# Mutating a nanobody against a phage tail assembly protein

The target was a phage tail assembly protein from Comamonas, possibly a single domain of it.

Target sequence: MSNKTVENNDNSKSVTLDTPLTLPSGTVITTVIVRKPSAGALRGLALSDLLRLQTDAIQTILPRVTEPMIVKQEVQNLDPADLVQLGTAVSSFLLPKADRADFQSE

Starting nanobody (VHH): QVQLVESGGGLVQAGGSLRLSCAASGSISSIDNIGWYRQAPGKERELVAAIALEEDRTYYADSVKGRFTISRDNAKNTVYLQMNSLKPEDTAVYYCAADLPGSPGEYWGQGTQVTVSS

The site combined a basic patch at target Arg43 and Arg64, a hydrophobic loop carrying Met69 and Val71, and a helix bearing Lys72 and Gln73. Residues are numbered sequentially along each chain, not by an antibody scheme. All structures and binding outcomes here were computed predictions, not measurements. Each candidate was made from the current lead, initially the starting nanobody, and compared with it.

## CDR1 and the CDR3 loop

N33E changed a CDR1 asparagine that lay against target Met69. It was expected to hurt binding badly. Glu33 kept that contact, but binder Asp99 and Ser103 lost their hydrogen bonds to target Lys72, suggesting that CDR3 had been disturbed.

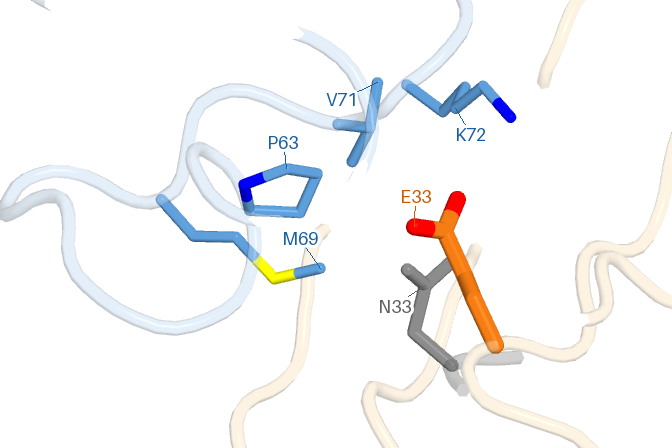
N33E near target Met69, Val71 and Lys72, with the old side chain in gray, the new one in orange and target residues in blue. Dashes in these pictures mark polar contacts in a single prediction; the discussion ignores those that don't recur across predictions.

P101I replaced a CDR3 proline that grazed target Thr60 and Arg64. This was expected to hurt. Ile101 reached target Arg43, while binder Asp99 and Leu100 stopped hydrogen bonding to target Lys72. The rigid proline may have been holding the loop in shape.

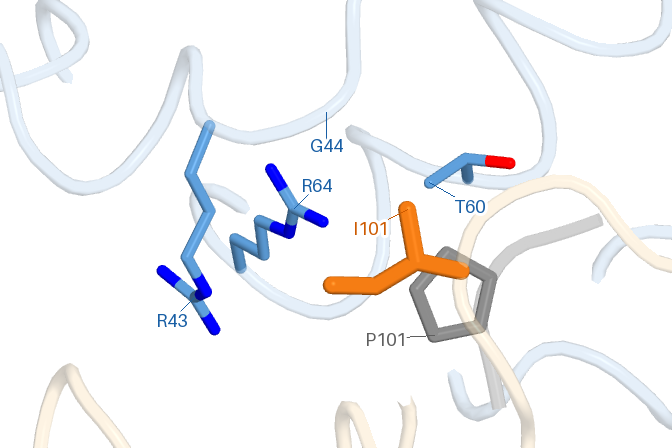
P101I beside target Arg43, Thr60 and Arg64.

## The basic patch and its neighbors

D32W, E55Y and R57W came together. Binder Asp32 had formed salt bridges with target Arg43 and Arg64, and Glu55 had paired with Arg43. Binder Arg57 had sat near the like-charged target Arg35 while bonding to Glu67 and the Thr66 backbone. The set was expected to hurt severely, and no reliable binding pose emerged. Lost charge pairs or aromatic bulk could have been responsible.

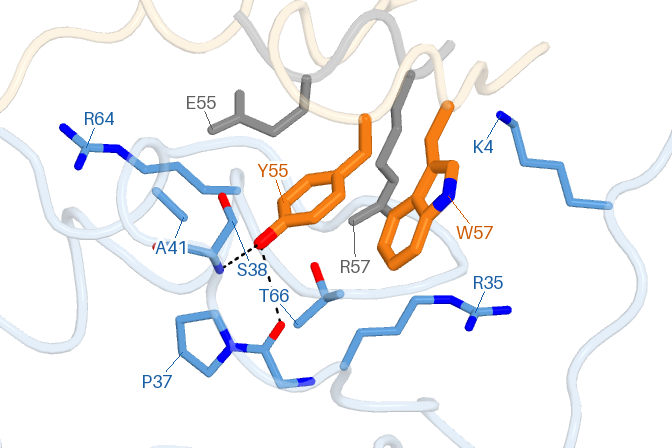
R57W and E55Y with target Arg35, Ala41, Arg64 and Thr66.

Another candidate combined N33Y, E55I and E106T, where the old residues had touched target Met69, the Arg43–Arg64 pair and, faintly, Gln73, respectively. Together they were expected to hurt greatly. Tyr33 moved to target Pro63 and the Lys72 backbone, Ile55 covered target Gly40, Ala41 and Arg64, and Thr106 only brushed Gln73. Binder Ala52 left target Met69 and binder Asp99 lost its hydrogen bond to Lys72, hinting at a poorer fit that could not be assigned to one mutation.

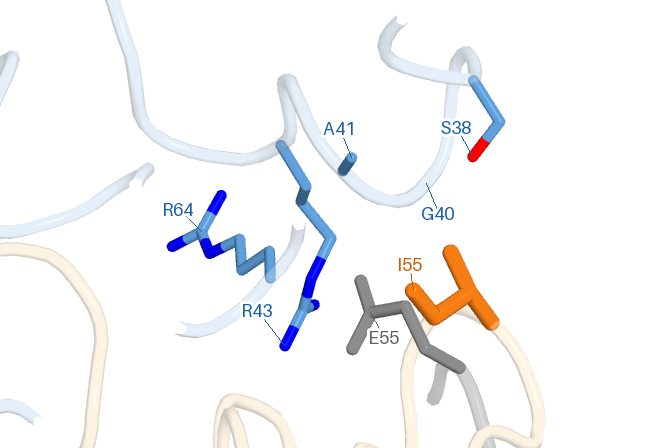
E55I among target Gly40, Ala41, Arg43 and Arg64.

A50G removed a CDR2 methyl group resting on target Met69. Small as it was, the change was expected to hurt a great deal, and the complex could not be modelled with confidence. Glycine may have loosened the binder strand facing the hydrophobic loop.

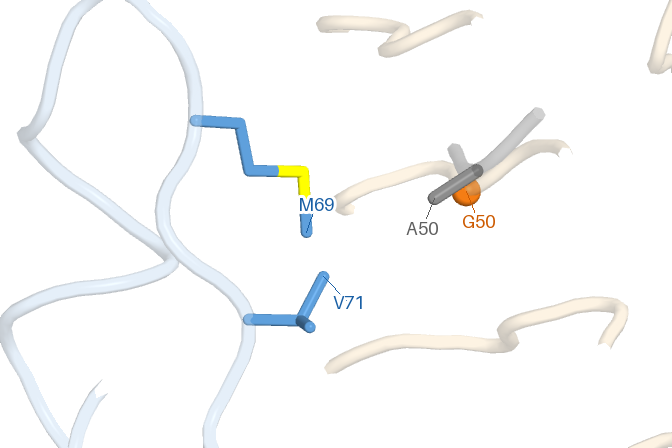
A50G opposite target Met69 and Val71.

## The CDR3 tip

G105E added a charged side chain where glycine had skimmed target Lys72. The mutation was expected to hurt. Glu105 found no steady partner, and binder Asp99 lost its hydrogen bond to the Lys72 backbone. The loop may have needed a bend that glycine adopts easily.

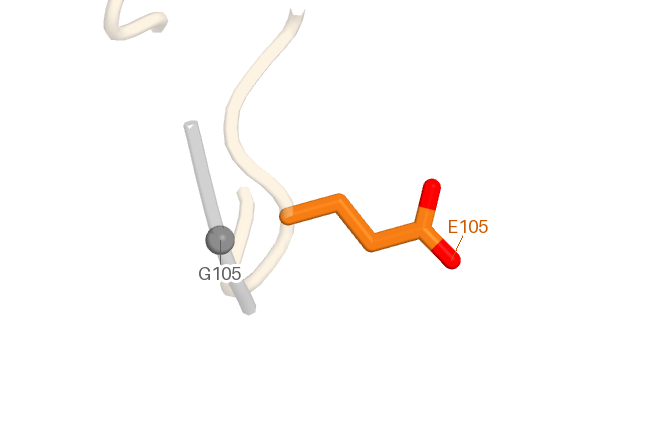
G105E, with no target residue close enough to be drawn.

G102L altered another CDR3 glycine, this one in marginal contact with target Thr60. It was expected to help, and the candidate became the current lead. Leu102 nestled against target Leu45, Asp56 and Ala57, and its backbone hydrogen bonded to Thr60. The leucine probably buried nonpolar surface that glycine had left uncovered.

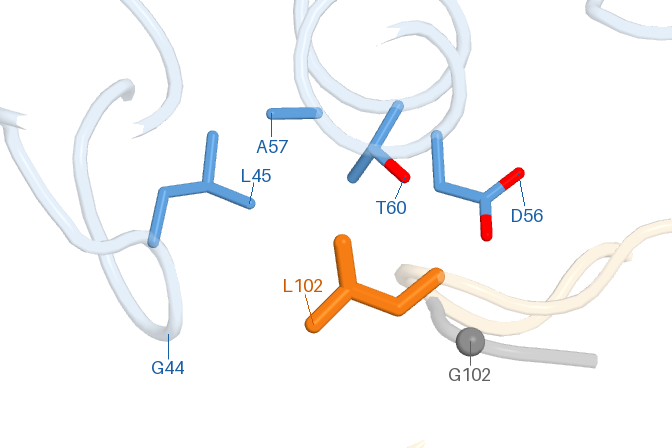
G102L with target Leu45, Asp56, Ala57 and Thr60.

## Around target Met69

A52I, E55V and R57S reworked CDR2. Ala52 had rested on target Met69, Glu55 had engaged target Arg43 and Arg64, and Arg57 had bonded to the target Thr66 backbone. This combination was expected to hurt heavily. The nanobody shifted, leaving Ile52 on target Met69, Val55 on Ala41 and Ser57 scarcely engaged. Binder Asn33 came off Met69 and binder Leu100 lost its bond to Lys72. Crowding by the isoleucine was one possible cause.

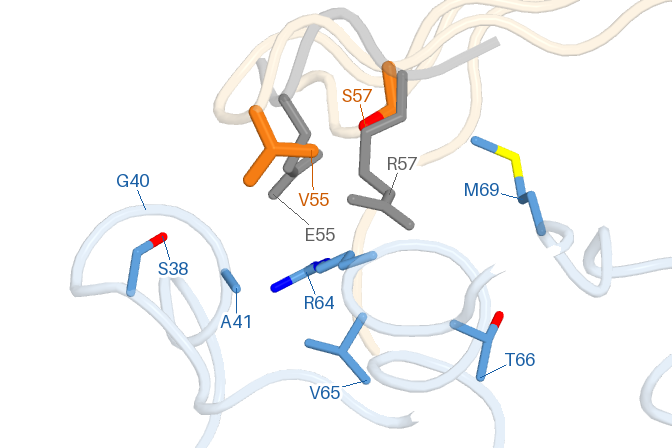
E55V and R57S near target Ala41, Arg64, Thr66 and Met69.

N33E was then tried on the lead carrying Leu102, where Asn33 still touched target Met69. Again it was expected to hurt badly. Glu33 hydrogen bonded to the target Lys72 backbone, but binder Ser103 lost its bond to that residue and binder Pro104 its bond to target Gln76. In this setting, the glutamate may have competed with CDR3.

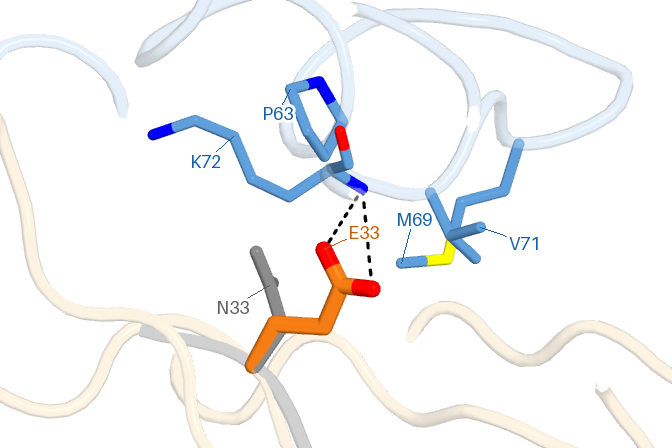
N33E beside target Pro63, Met69, Val71 and Lys72.

## The Lys72–Gln73 helix

E106T, now alone, shortened a CDR3 residue that had hardly reached target Gln73. The swap was expected to help and joined G102L in the current lead. Thr106 hydrogen bonded to Gln73, perhaps because a short, neutral side chain could settle there more readily than a flexible glutamate.

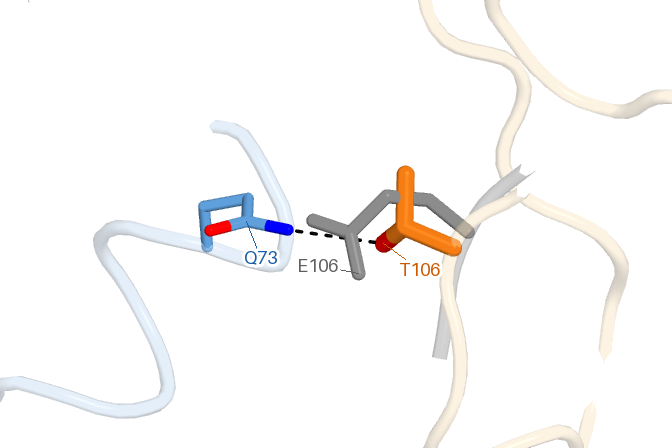
E106T next to target Gln73.

I51V, L100D and T106Y followed. Ile51 had brushed target Met69, the Leu100 backbone had bonded to target Lys72, and Thr106 had bonded to target Gln73. The trio was expected to hurt by a wide margin. Val51 stayed peripheral and Tyr106 engaged Gln73, but Asp100 made no lasting contact. Binder Leu102 also lost its hold on target Leu45, Asp56 and Thr60, so a rearranged CDR3 was a likely cause.

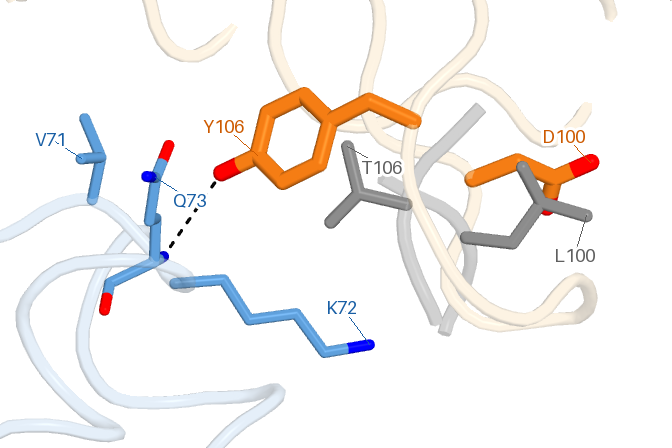
T106Y and L100D with target Val71, Lys72 and Gln73.

## Charged positions in CDR2 and CDR3

E54H, R57K and D99N changed residues that had contacted target Arg43, the Thr66–Glu67 segment and Lys72, respectively. They were expected to hurt. His54 and Asn99 kept their partners, while Lys57 bonded to the backbone of target Pro63 and Thr66, lay against Arg64 and no longer paired with Glu67. Removing acids from a binder facing a basic surface may have contributed.

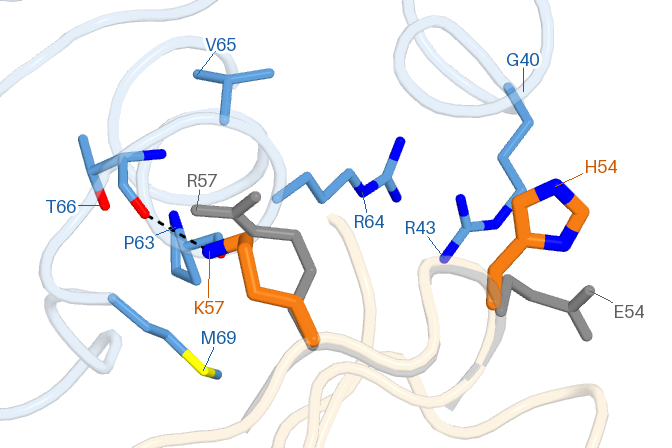
R57K and E54H near target Arg43, Pro63, Arg64 and Thr66.

E54T, R57M and Y59N altered the same Glu54 and Arg57, plus a tyrosine lying on target Met69. This candidate was expected to hurt considerably. Thr54 was nearly detached, Met57 leaned on target Arg35 and Glu67, and Asn59 bonded to the Met69 backbone. Binder Asp32 and Glu55 lost their salt bridges to target Arg43, which may explain the drop.

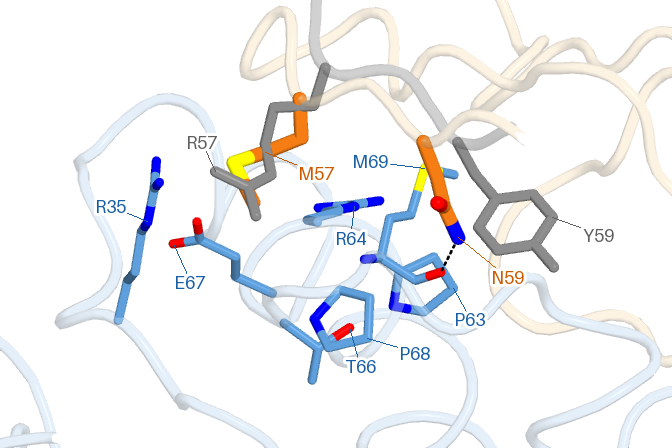
R57M and Y59N with target Arg35, Glu67 and Met69.

D99R, L100F and S103D all replaced CDR3 residues that held target Lys72, through packing at Asp99 and backbone hydrogen bonds at the others. The result was expected to hurt sharply. The nanobody took a different pose, with Arg99 against the like-charged target Arg35, Phe100 grazing target Glu67 and Asp103 paired with target Lys4. The original anchor had apparently been lost.

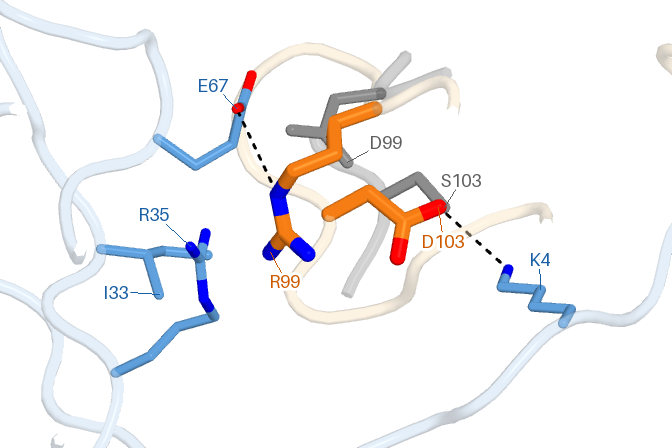
D99R and S103D near target Lys4, Arg35 and Glu67, with the old binder laid onto the new pose.

## The CDR1–CDR2 face

E54P put proline in place of the CDR2 glutamate resting on target Arg43. Even alone, it was expected to hurt greatly. Pro54 only skimmed target Gly40 and Arg43, and binder Asn33 and Ala50 lifted off target Met69. Besides removing a charge, proline may have distorted the turn.

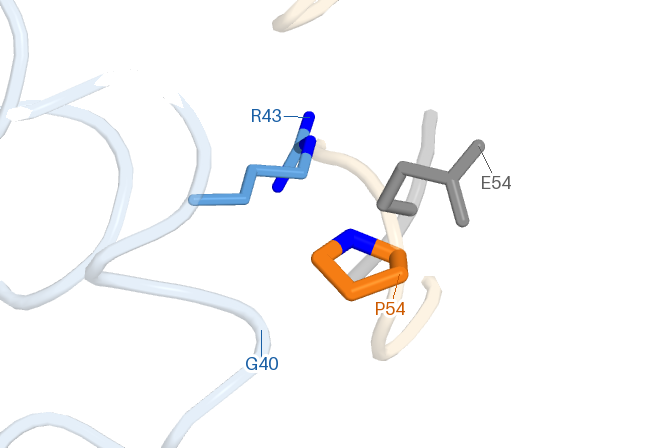
E54P facing target Gly40 and Arg43.

N33E, E55V and R57S were combined next. Asn33 had touched target Met69, Glu55 had engaged target Arg43 and Arg64, and Arg57 had bonded to target Thr66 and Glu67 close to Arg35. The set was expected to help and became the current lead.

Glu33 lay against target Met69 and Val71 and bonded to the Lys72 backbone, this time with the CDR3 bonds intact. Val55 covered target Gly40, Ala41 and Arg64, and Ser57 hydrogen bonded to target Arg35, replacing a like-charge approach. Binder Glu54 took over the salt bridge to target Arg43 as Asp32 and position 55 gave it up. Each mutation had appeared earlier in a poorer candidate, so the gain seemed to depend on context. Smaller CDR2 side chains may have let Glu33 fit.

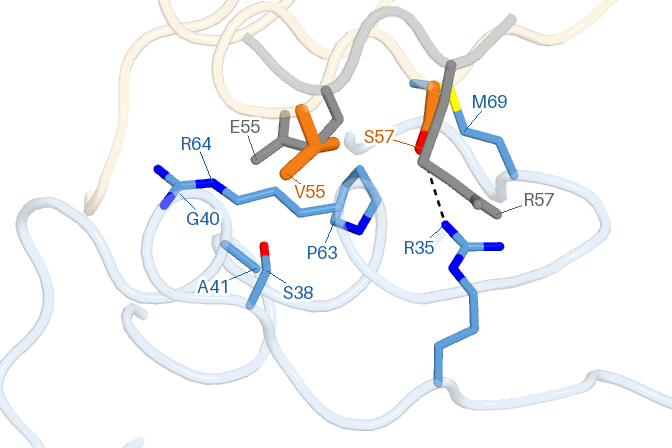
R57S and E55V with target Arg35, Gly40, Ala41 and Arg64.

Y59F removed the hydroxyl from a CDR2 tyrosine lying on target Leu23 and Met69. It was expected to make little difference, and the lead kept its tyrosine. Phe59 made the same contacts, suggesting that the ring did the work.

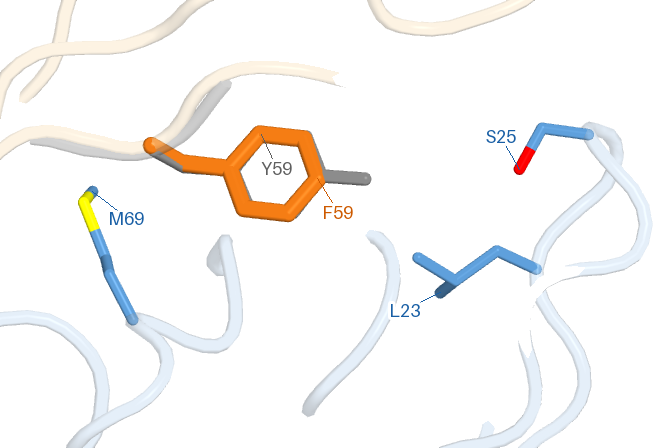
Y59F against target Leu23, Ser25 and Met69.

## What the target wants from a binder

The best design carried N33E, E55V, R57S, G102L and E106T. Its interface was modelled with confidence, and it was expected to bind far better than the starting nanobody.

Final sequence: QVQLVESGGGLVQAGGSLRLSCAASGSISSIDEIGWYRQAPGKERELVAAIALEVDSTYYADSVKGRFTISRDNAKNTVYLQMNSLKPEDTAVYYCAADLPLSPGTYWGQGTQVTVSS

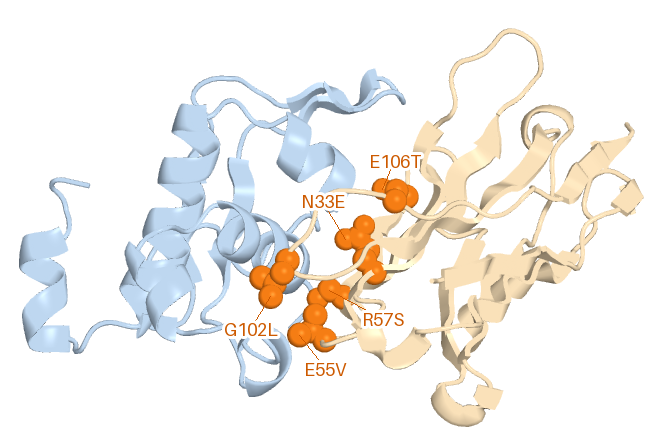
The whole final complex, with the target in pale blue, the binder in pale orange and the side chains that differ from the start as orange spheres.

The predictions favored a CDR3 that held target Lys72 through the backbone of binder Leu100 and Ser103, placed a hydrophobic side chain at 102 against target Leu45 and Ala57, and offered a short hydroxyl side chain at 106 to target Gln73. The target's Met69–Val71 loop was covered by binder Ala52, framework Leu47 and an aromatic ring at 59. Acids at binder positions 32 and 54 met target Arg64 and Arg43, respectively. Glu33, a compact nonpolar residue at 55 and a small polar one at 57 were favored only as a set.

The predictions argued against glycine at binder position 50, proline at 54, isoleucine for Pro101, glutamate for Gly105, and Glu33 on its own. More broadly, new contacts tended not to compensate for loosening the CDR3 hold on target Lys72.